Mutating a nanobody against a YraN family protein from Adlercreutzia

The starting design is a 114-residue nanobody (VHH) that the modelling cannot place on the target with any confidence. Poses, contacts and the direction of every change in binding are computational predictions, and none has been checked by experiment.

Target sequence: MDKFTSRAFEASEMFLIRRGYEIIERTWKANDGEGPVGIIAKEDNAIVFVTVKSRKAKDKGFPESTATREELEAFAIDWLSSNETECVDCPVRFDVIALILVSPDRAMIRHHINAISAGCDIDSEEE

Starting nanobody: QVQLVETGGGLVQPGGSLRLSCTASGFTSSDYFLTWYRQAPGKQRELVAVIGGSGGLTNYTDSVRGRFTISRDNTKNMVYLQMNSLKPEDTAVYYCNVRGTGSWGQGTQVTVSS

Residues are numbered sequentially along each chain, not by an antibody scheme. Every mutation is in the nanobody, and each mutant is built on and compared with the baseline, the best design up to that point.

Mutating glycine 100 to histidine in CDR3 lowers predicted affinity. A bulky ring replaces a residue that lets the loop bend freely, but neither version has a reliable pose, so contacts cannot explain the drop.

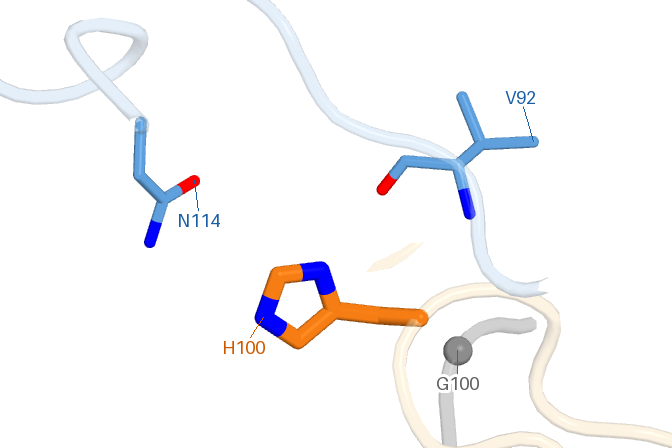
Glycine 100 to histidine near target Val92 and Asn114, with the old binder laid onto the new pose, the old residue in gray, the new in orange and target residues in blue. The close-ups each come from a single predicted structure, whose polar contacts are dashed; the text follows the consensus of the predictions, so the two can differ.

Phenylalanine 33 to isoleucine in CDR1, together with arginine 99 to asparagine in CDR3, ranks lower. The pair removes an aromatic ring and a positive charge. The pose stays uncertain, and the effects cannot be separated.

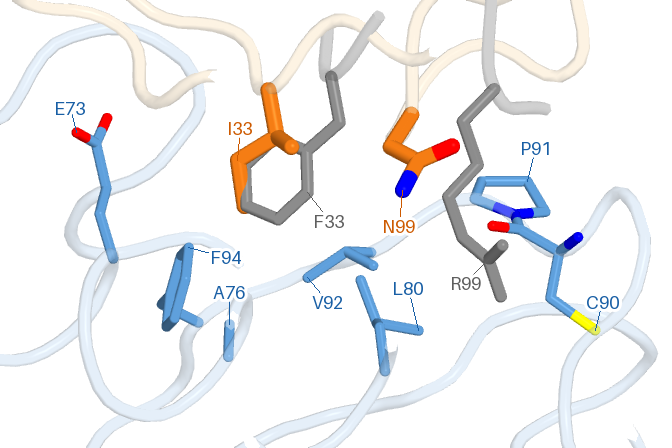
Phenylalanine 33 to isoleucine and arginine 99 to asparagine, with target residues including Glu73, Leu80, Val92 and Phe94.

Arginine 99 to tyrosine is disfavored by the calculation. Exchanging the flexible, charged side chain for a large aromatic one does not settle the nanobody on the target.

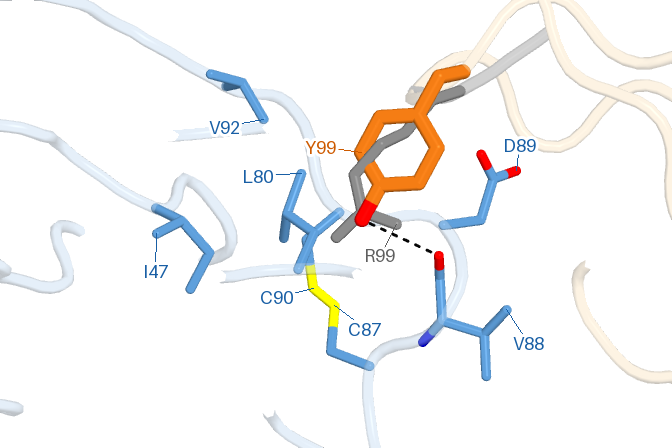
Arginine 99 to tyrosine, with target residues including Leu80, Cys87, Asp89 and Cys90.

Asparagine 97 to tryptophan, at the base of CDR3, is predicted to impair binding. Tryptophan offers much more nonpolar surface, but no dependable interface forms to use it.

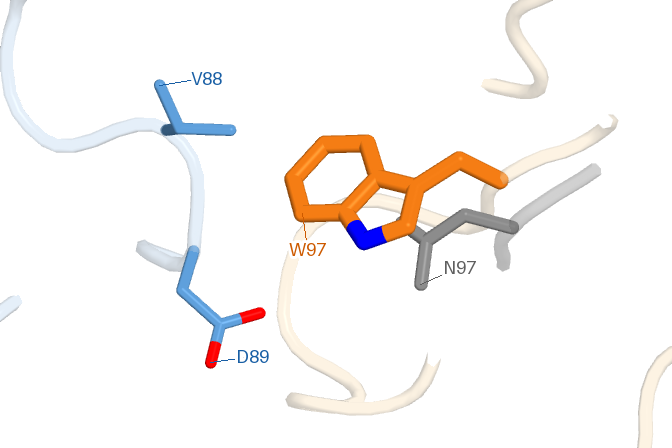
Asparagine 97 to tryptophan, with target Val88 and Asp89.

With glycine 102 to asparagine in CDR3, predicted affinity decreases. The placement is again too uncertain to suggest why, and the starting design remains the baseline.

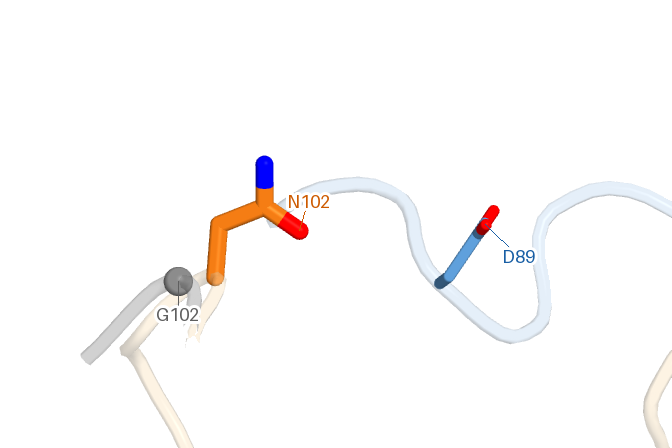
Glycine 102 to asparagine near target Asp89, with the old binder laid onto the new pose.

Glycine 52 to valine and glycine 53 to arginine, neighbors in CDR2, are together predicted to improve binding greatly. A defined pose appears, with Val52 resting against Glu73 and Ile77 on a target helix, while Arg53 finds no lasting partner. Valine plausibly supplies nonpolar surface that glycine lacked. Replacing the glycines may also stiffen the loop, and arginine may suit this acidic target from a distance, so neither mutation can take the credit alone. Both enter the baseline.

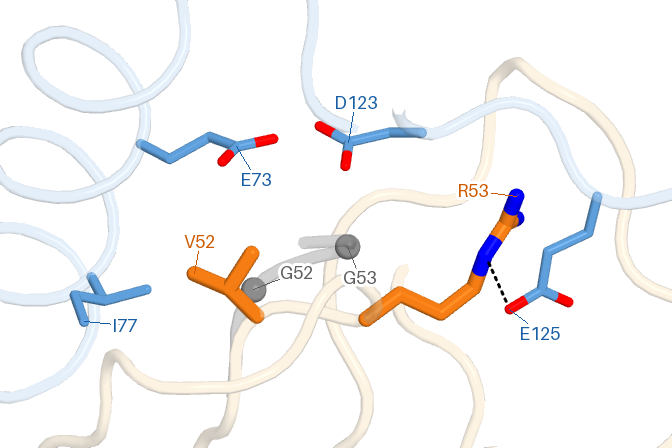
Glycine 52 to valine and glycine 53 to arginine, with target Glu73, Ile77, Asp123 and Glu125.

Phenylalanine 33 to leucine with glycine 102 to aspartate ranks far lower, and the defined pose is lost. In the baseline, Phe33 fills a largely hydrophobic patch formed by target Glu73, Ala76, Ile77, Leu80 and Val92, and the backbone of Gly102 hydrogen-bonds to target Asp89. Leucine may fill the patch less well than the flat ring, and the new aspartate may be repelled by Asp89. Either could account for the loss.

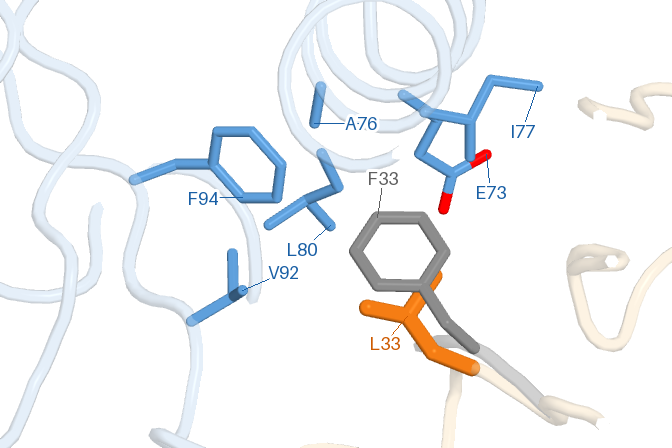
Phenylalanine 33 to leucine, laid onto the earlier design's pose, with target Glu73, Ala76, Ile77, Leu80, Val92 and Phe94.

Arginine 99 to leucine increases predicted affinity. Arg99 lies against target Leu80, Asp89 and Cys90, forms a salt bridge with Glu84 and hydrogen-bonds to the backbone of Cys87 and Cys90. Leucine gives up those polar bonds and keeps contact with Leu80 and Asp89. Elsewhere, nanobody Leu57 meets target Ile77, Thr61 meets target Ser81, and the Thr101 backbone bonds to target Asp89. Nanobody Leu47 leaves target Glu84, and Gly100 loses a bond to the Asp89 backbone.

A compact nonpolar side chain may fit beside target Leu80 without the cost of partly burying a charge. Size or shape probably matters too, since tyrosine was disfavored here, although in a design with no settled pose. Leu99 is carried forward.

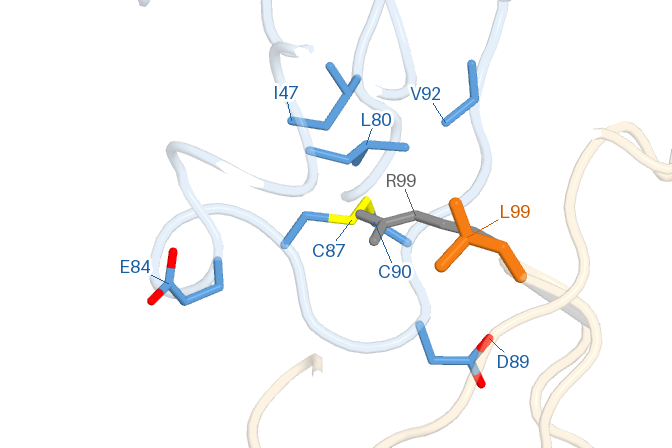
Arginine 99 to leucine, with target residues including Leu80, Glu84, Cys87, Asp89 and Cys90.

Asparagine 97 to glutamate is predicted to destabilize the complex severely. Asn97 only grazes target Asp89, yet with glutamate the nanobody can no longer be placed reliably. A likely reason is that the longer, negative side chain approaches the aspartate that holds the CDR3 backbone. Tryptophan also ranked lower here, so added bulk may be part of the problem.

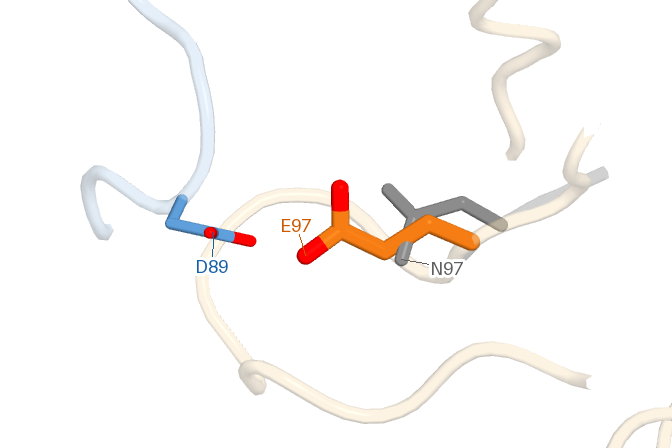
Asparagine 97 to glutamate, with target Asp89.

Serine 29 to histidine in CDR1 leaves predicted affinity about the same. Ser29 brushes target Asp121, histidine makes no persistent contact, and nanobody Leu57 slips off target Ile77. Position 29 appears to be peripheral, and the baseline keeps serine.

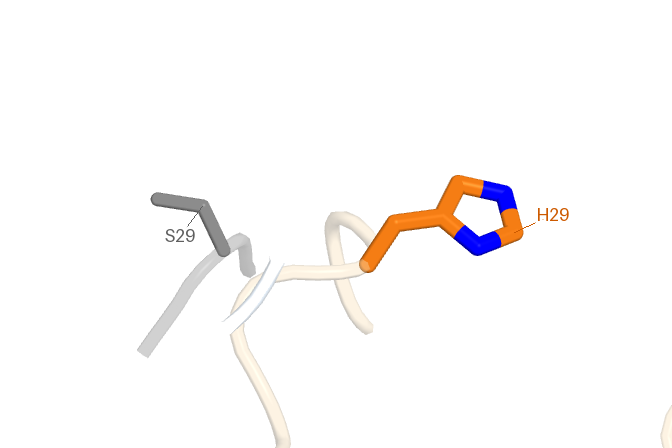
Serine 29 to histidine, with the old binder laid onto the new pose and no target residue close enough to draw.

Combining tyrosine 32 to glutamine in CDR1 with glycine 102 to aspartate is strongly disfavored. The Tyr32 ring lies against target Phe94, whereas glutamine only skims Phe94 and Glu73. Asp102 stays at the margin of target Asp89 without the backbone hydrogen bond that glycine made. Lost aromatic packing and charge repulsion are both plausible causes. Each mutant carrying Asp102 has fallen steeply, but always alongside the loss of an aromatic ring in CDR1, so its share is unknown.

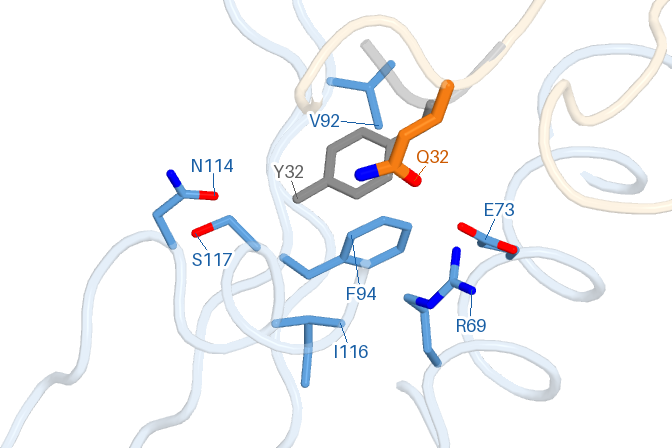
Tyrosine 32 to glutamine, with target residues including Arg69, Glu73, Phe94 and Ser117.

Predicted affinity drops sharply for phenylalanine 33 to lysine. The contacts with target Glu73, Ala76, Ile77, Leu80 and Val92 give way to an uncertain pose. This single mutation isolates position 33 and suggests that the patch needs nonpolar filling more than a charged partner for Glu73. Isoleucine and leucine also appeared only in lower-ranking mutants, which is consistent with a preference for the ring, though both came with another mutation.

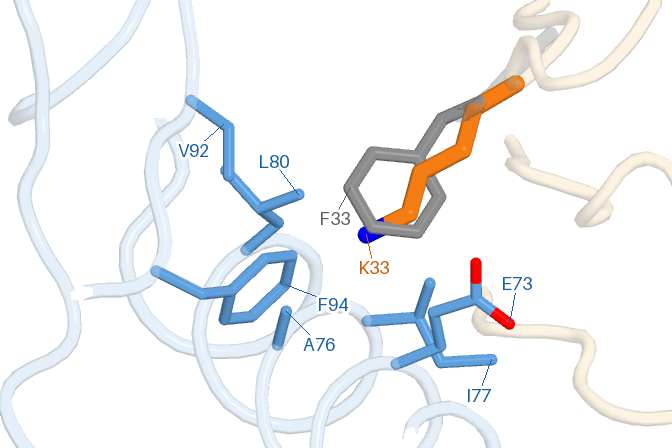
Phenylalanine 33 to lysine, laid onto the earlier design's pose, with target Glu73, Ala76, Ile77, Leu80, Val92 and Phe94.

Glycine 26 to leucine in CDR1, paired with leucine 57 to proline in CDR2, ranks lower. Position 26 has no stable contact in either form. Leu57 spans target Ala74 and Ile77, while proline reaches only Ile77. The pose shifts, and nanobody Thr61 parts from target Ser81. Reduced coverage of the helix may be responsible, but either mutation could also distort its loop.

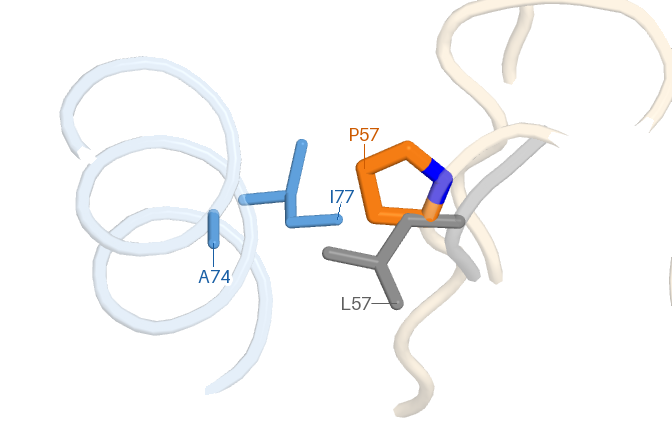
Leucine 57 to proline, with target Ala74 and Ile77.

Leucine 57 to valine is predicted to weaken binding. Valine still touches target Ala74 and Ile77, and the contact that disappears is between nanobody Thr61 and target Ser81. The shorter side chain may sit less snugly on the helix, though the contacts alone do not establish this.

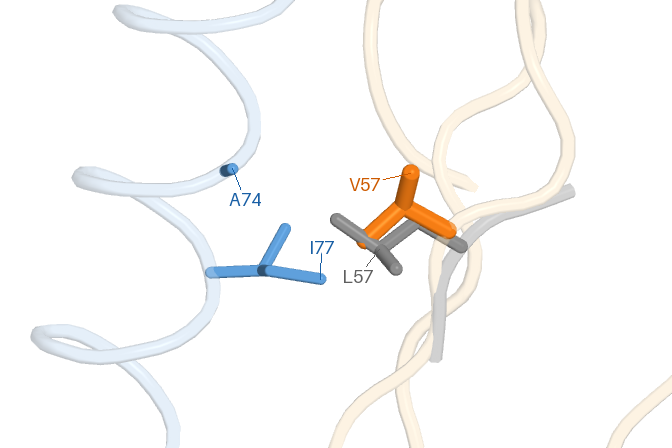
Leucine 57 to valine, with target Ala74 and Ile77.

Threonine 58 to serine in CDR2 is favored by the calculation. Both residues make only glancing contact with target Ile77, so the direct contacts do not explain the gain. Nanobody Leu47 regains target Glu84 while Thr61 leaves target Ser81, which suggests that removing a methyl group lets the nanobody settle a little differently. It also shows that losing the Thr61 contact need not lower the ranking. Ser58 joins the baseline.

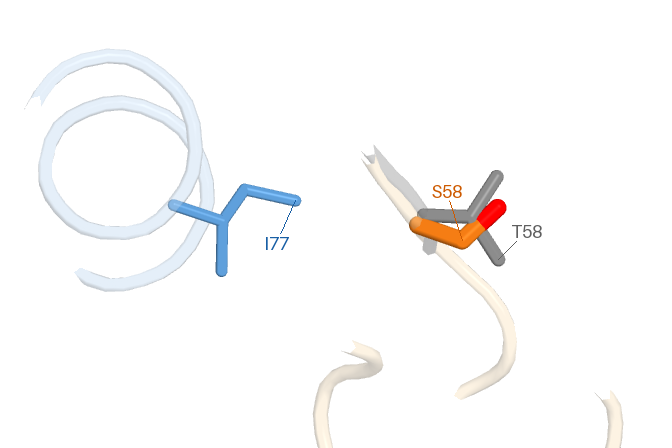
Threonine 58 to serine, with target Ile77.

Leucine 57 to tyrosine with leucine 99 to serine is predicted to destabilize the complex. Tyr57 retains target Ala74 and Ile77 and adds a hydrogen bond to Asp78. Ser99 loses target Leu80 and makes only faint contact with Asp89 and Cys90. Nanobody Phe27 and Arg53 pick up target Asp123, the latter through a salt bridge, and Tyr32 reaches target Val92. Meanwhile, Ser54 loses its hydrogen bond to target Glu73, and Asn59 comes away from target Ile77. The additions evidently do not make up for the losses. Uncovering Leu80 may be the main cost, but tyrosine could also be unsettling CDR2.

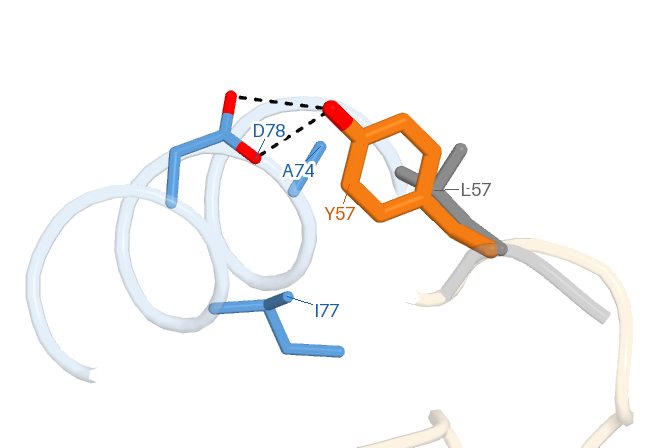
Leucine 57 to tyrosine near target Ala74, Ile77 and Asp78, with the old binder laid onto the new pose.

Asparagine 59 to histidine in CDR2 brings a large decrease in predicted affinity. Asn59 sits against target Ile77 and Ser81 and hydrogen-bonds to Asp78 and Ser81. Histidine touches the same residues but forms no hydrogen bonds with them, and nanobody Thr61 loses contact with target Glu84. The small amide seems to have a reach and geometry that the ring cannot reproduce.

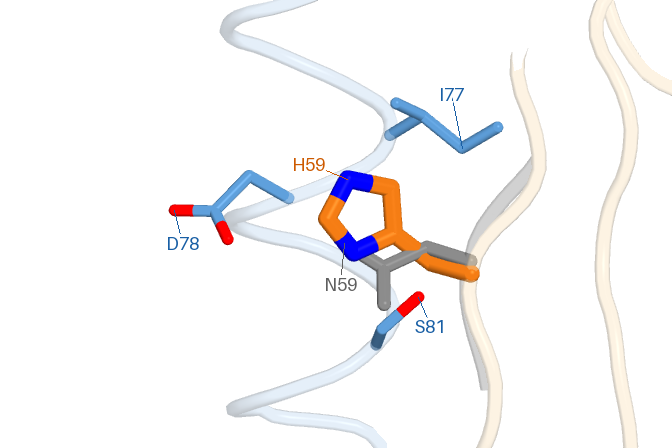
Asparagine 59 to histidine, with target Ile77, Asp78 and Ser81.

Serine 29 to arginine makes no clear difference to the ranking. Serine lightly touches target Arg69 and Ser117 in this baseline, and arginine forms a salt bridge with target Asp121. An ion pair at the rim probably gains little over contact with water. As with histidine, the position tolerates a change without predicted benefit, and serine stays.

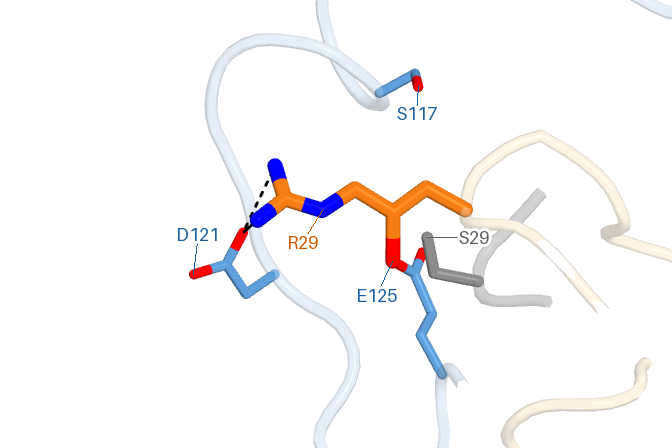
Serine 29 to arginine, with target Ser117, Asp121 and Glu125.

The best design overall carries glycine 52 to valine, glycine 53 to arginine, threonine 58 to serine and arginine 99 to leucine. It ranks far above the start, and its interface is predicted with confidence.

Final nanobody: QVQLVETGGGLVQPGGSLRLSCTASGFTSSDYFLTWYRQAPGKQRELVAVIVRSGGLSNYTDSVRGRFTISRDNTKNMVYLQMNSLKPEDTAVYYCNVLGTGSWGQGTQVTVSS

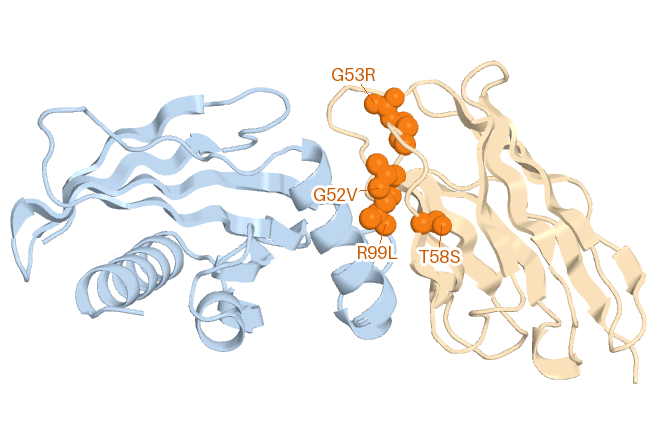
The final complex, with the target in pale blue, the nanobody in pale orange and the side chains that differ from the start as orange spheres.

The predictions favor a binder that covers the target's helical face from Glu73 to Leu80 and the adjoining strand residues Val92 and Phe94 with well-fitted hydrophobic side chains. Nanobody Phe33 occupies the center, and Tyr32 lies against target Phe94 and Arg69 while hydrogen-bonding to Ser117. Val50, Val52 and Leu57 surround target Ile77, and Leu99 covers target Leu80. That points to aromatic rings at 32 and 33, the valine and arginine pair at 52 and 53, and leucine at 57 and 99.

Along the helix, the calculations favor small polar residues: Asn59 to bond with target Asp78 and Ser81, Ser54 to bond with target Glu73, and serine over threonine at 58. On the target's loop, Asp89 takes hydrogen bonds from the backbone of nanobody Gly100, Thr101 and Gly102. Framework residues complete the site, with Tyr37 and Trp104 against that loop and Leu47 and Thr61 against target Glu84.

The changes to avoid, on these predictions, are a charge at 33, a shorter side chain at 57, histidine at 59, and acidic or bulky residues in the CDR3 positions around target Asp89. An extra salt bridge at the rim offers no clear predicted gain and is no substitute for a close fit over the hydrophobic center.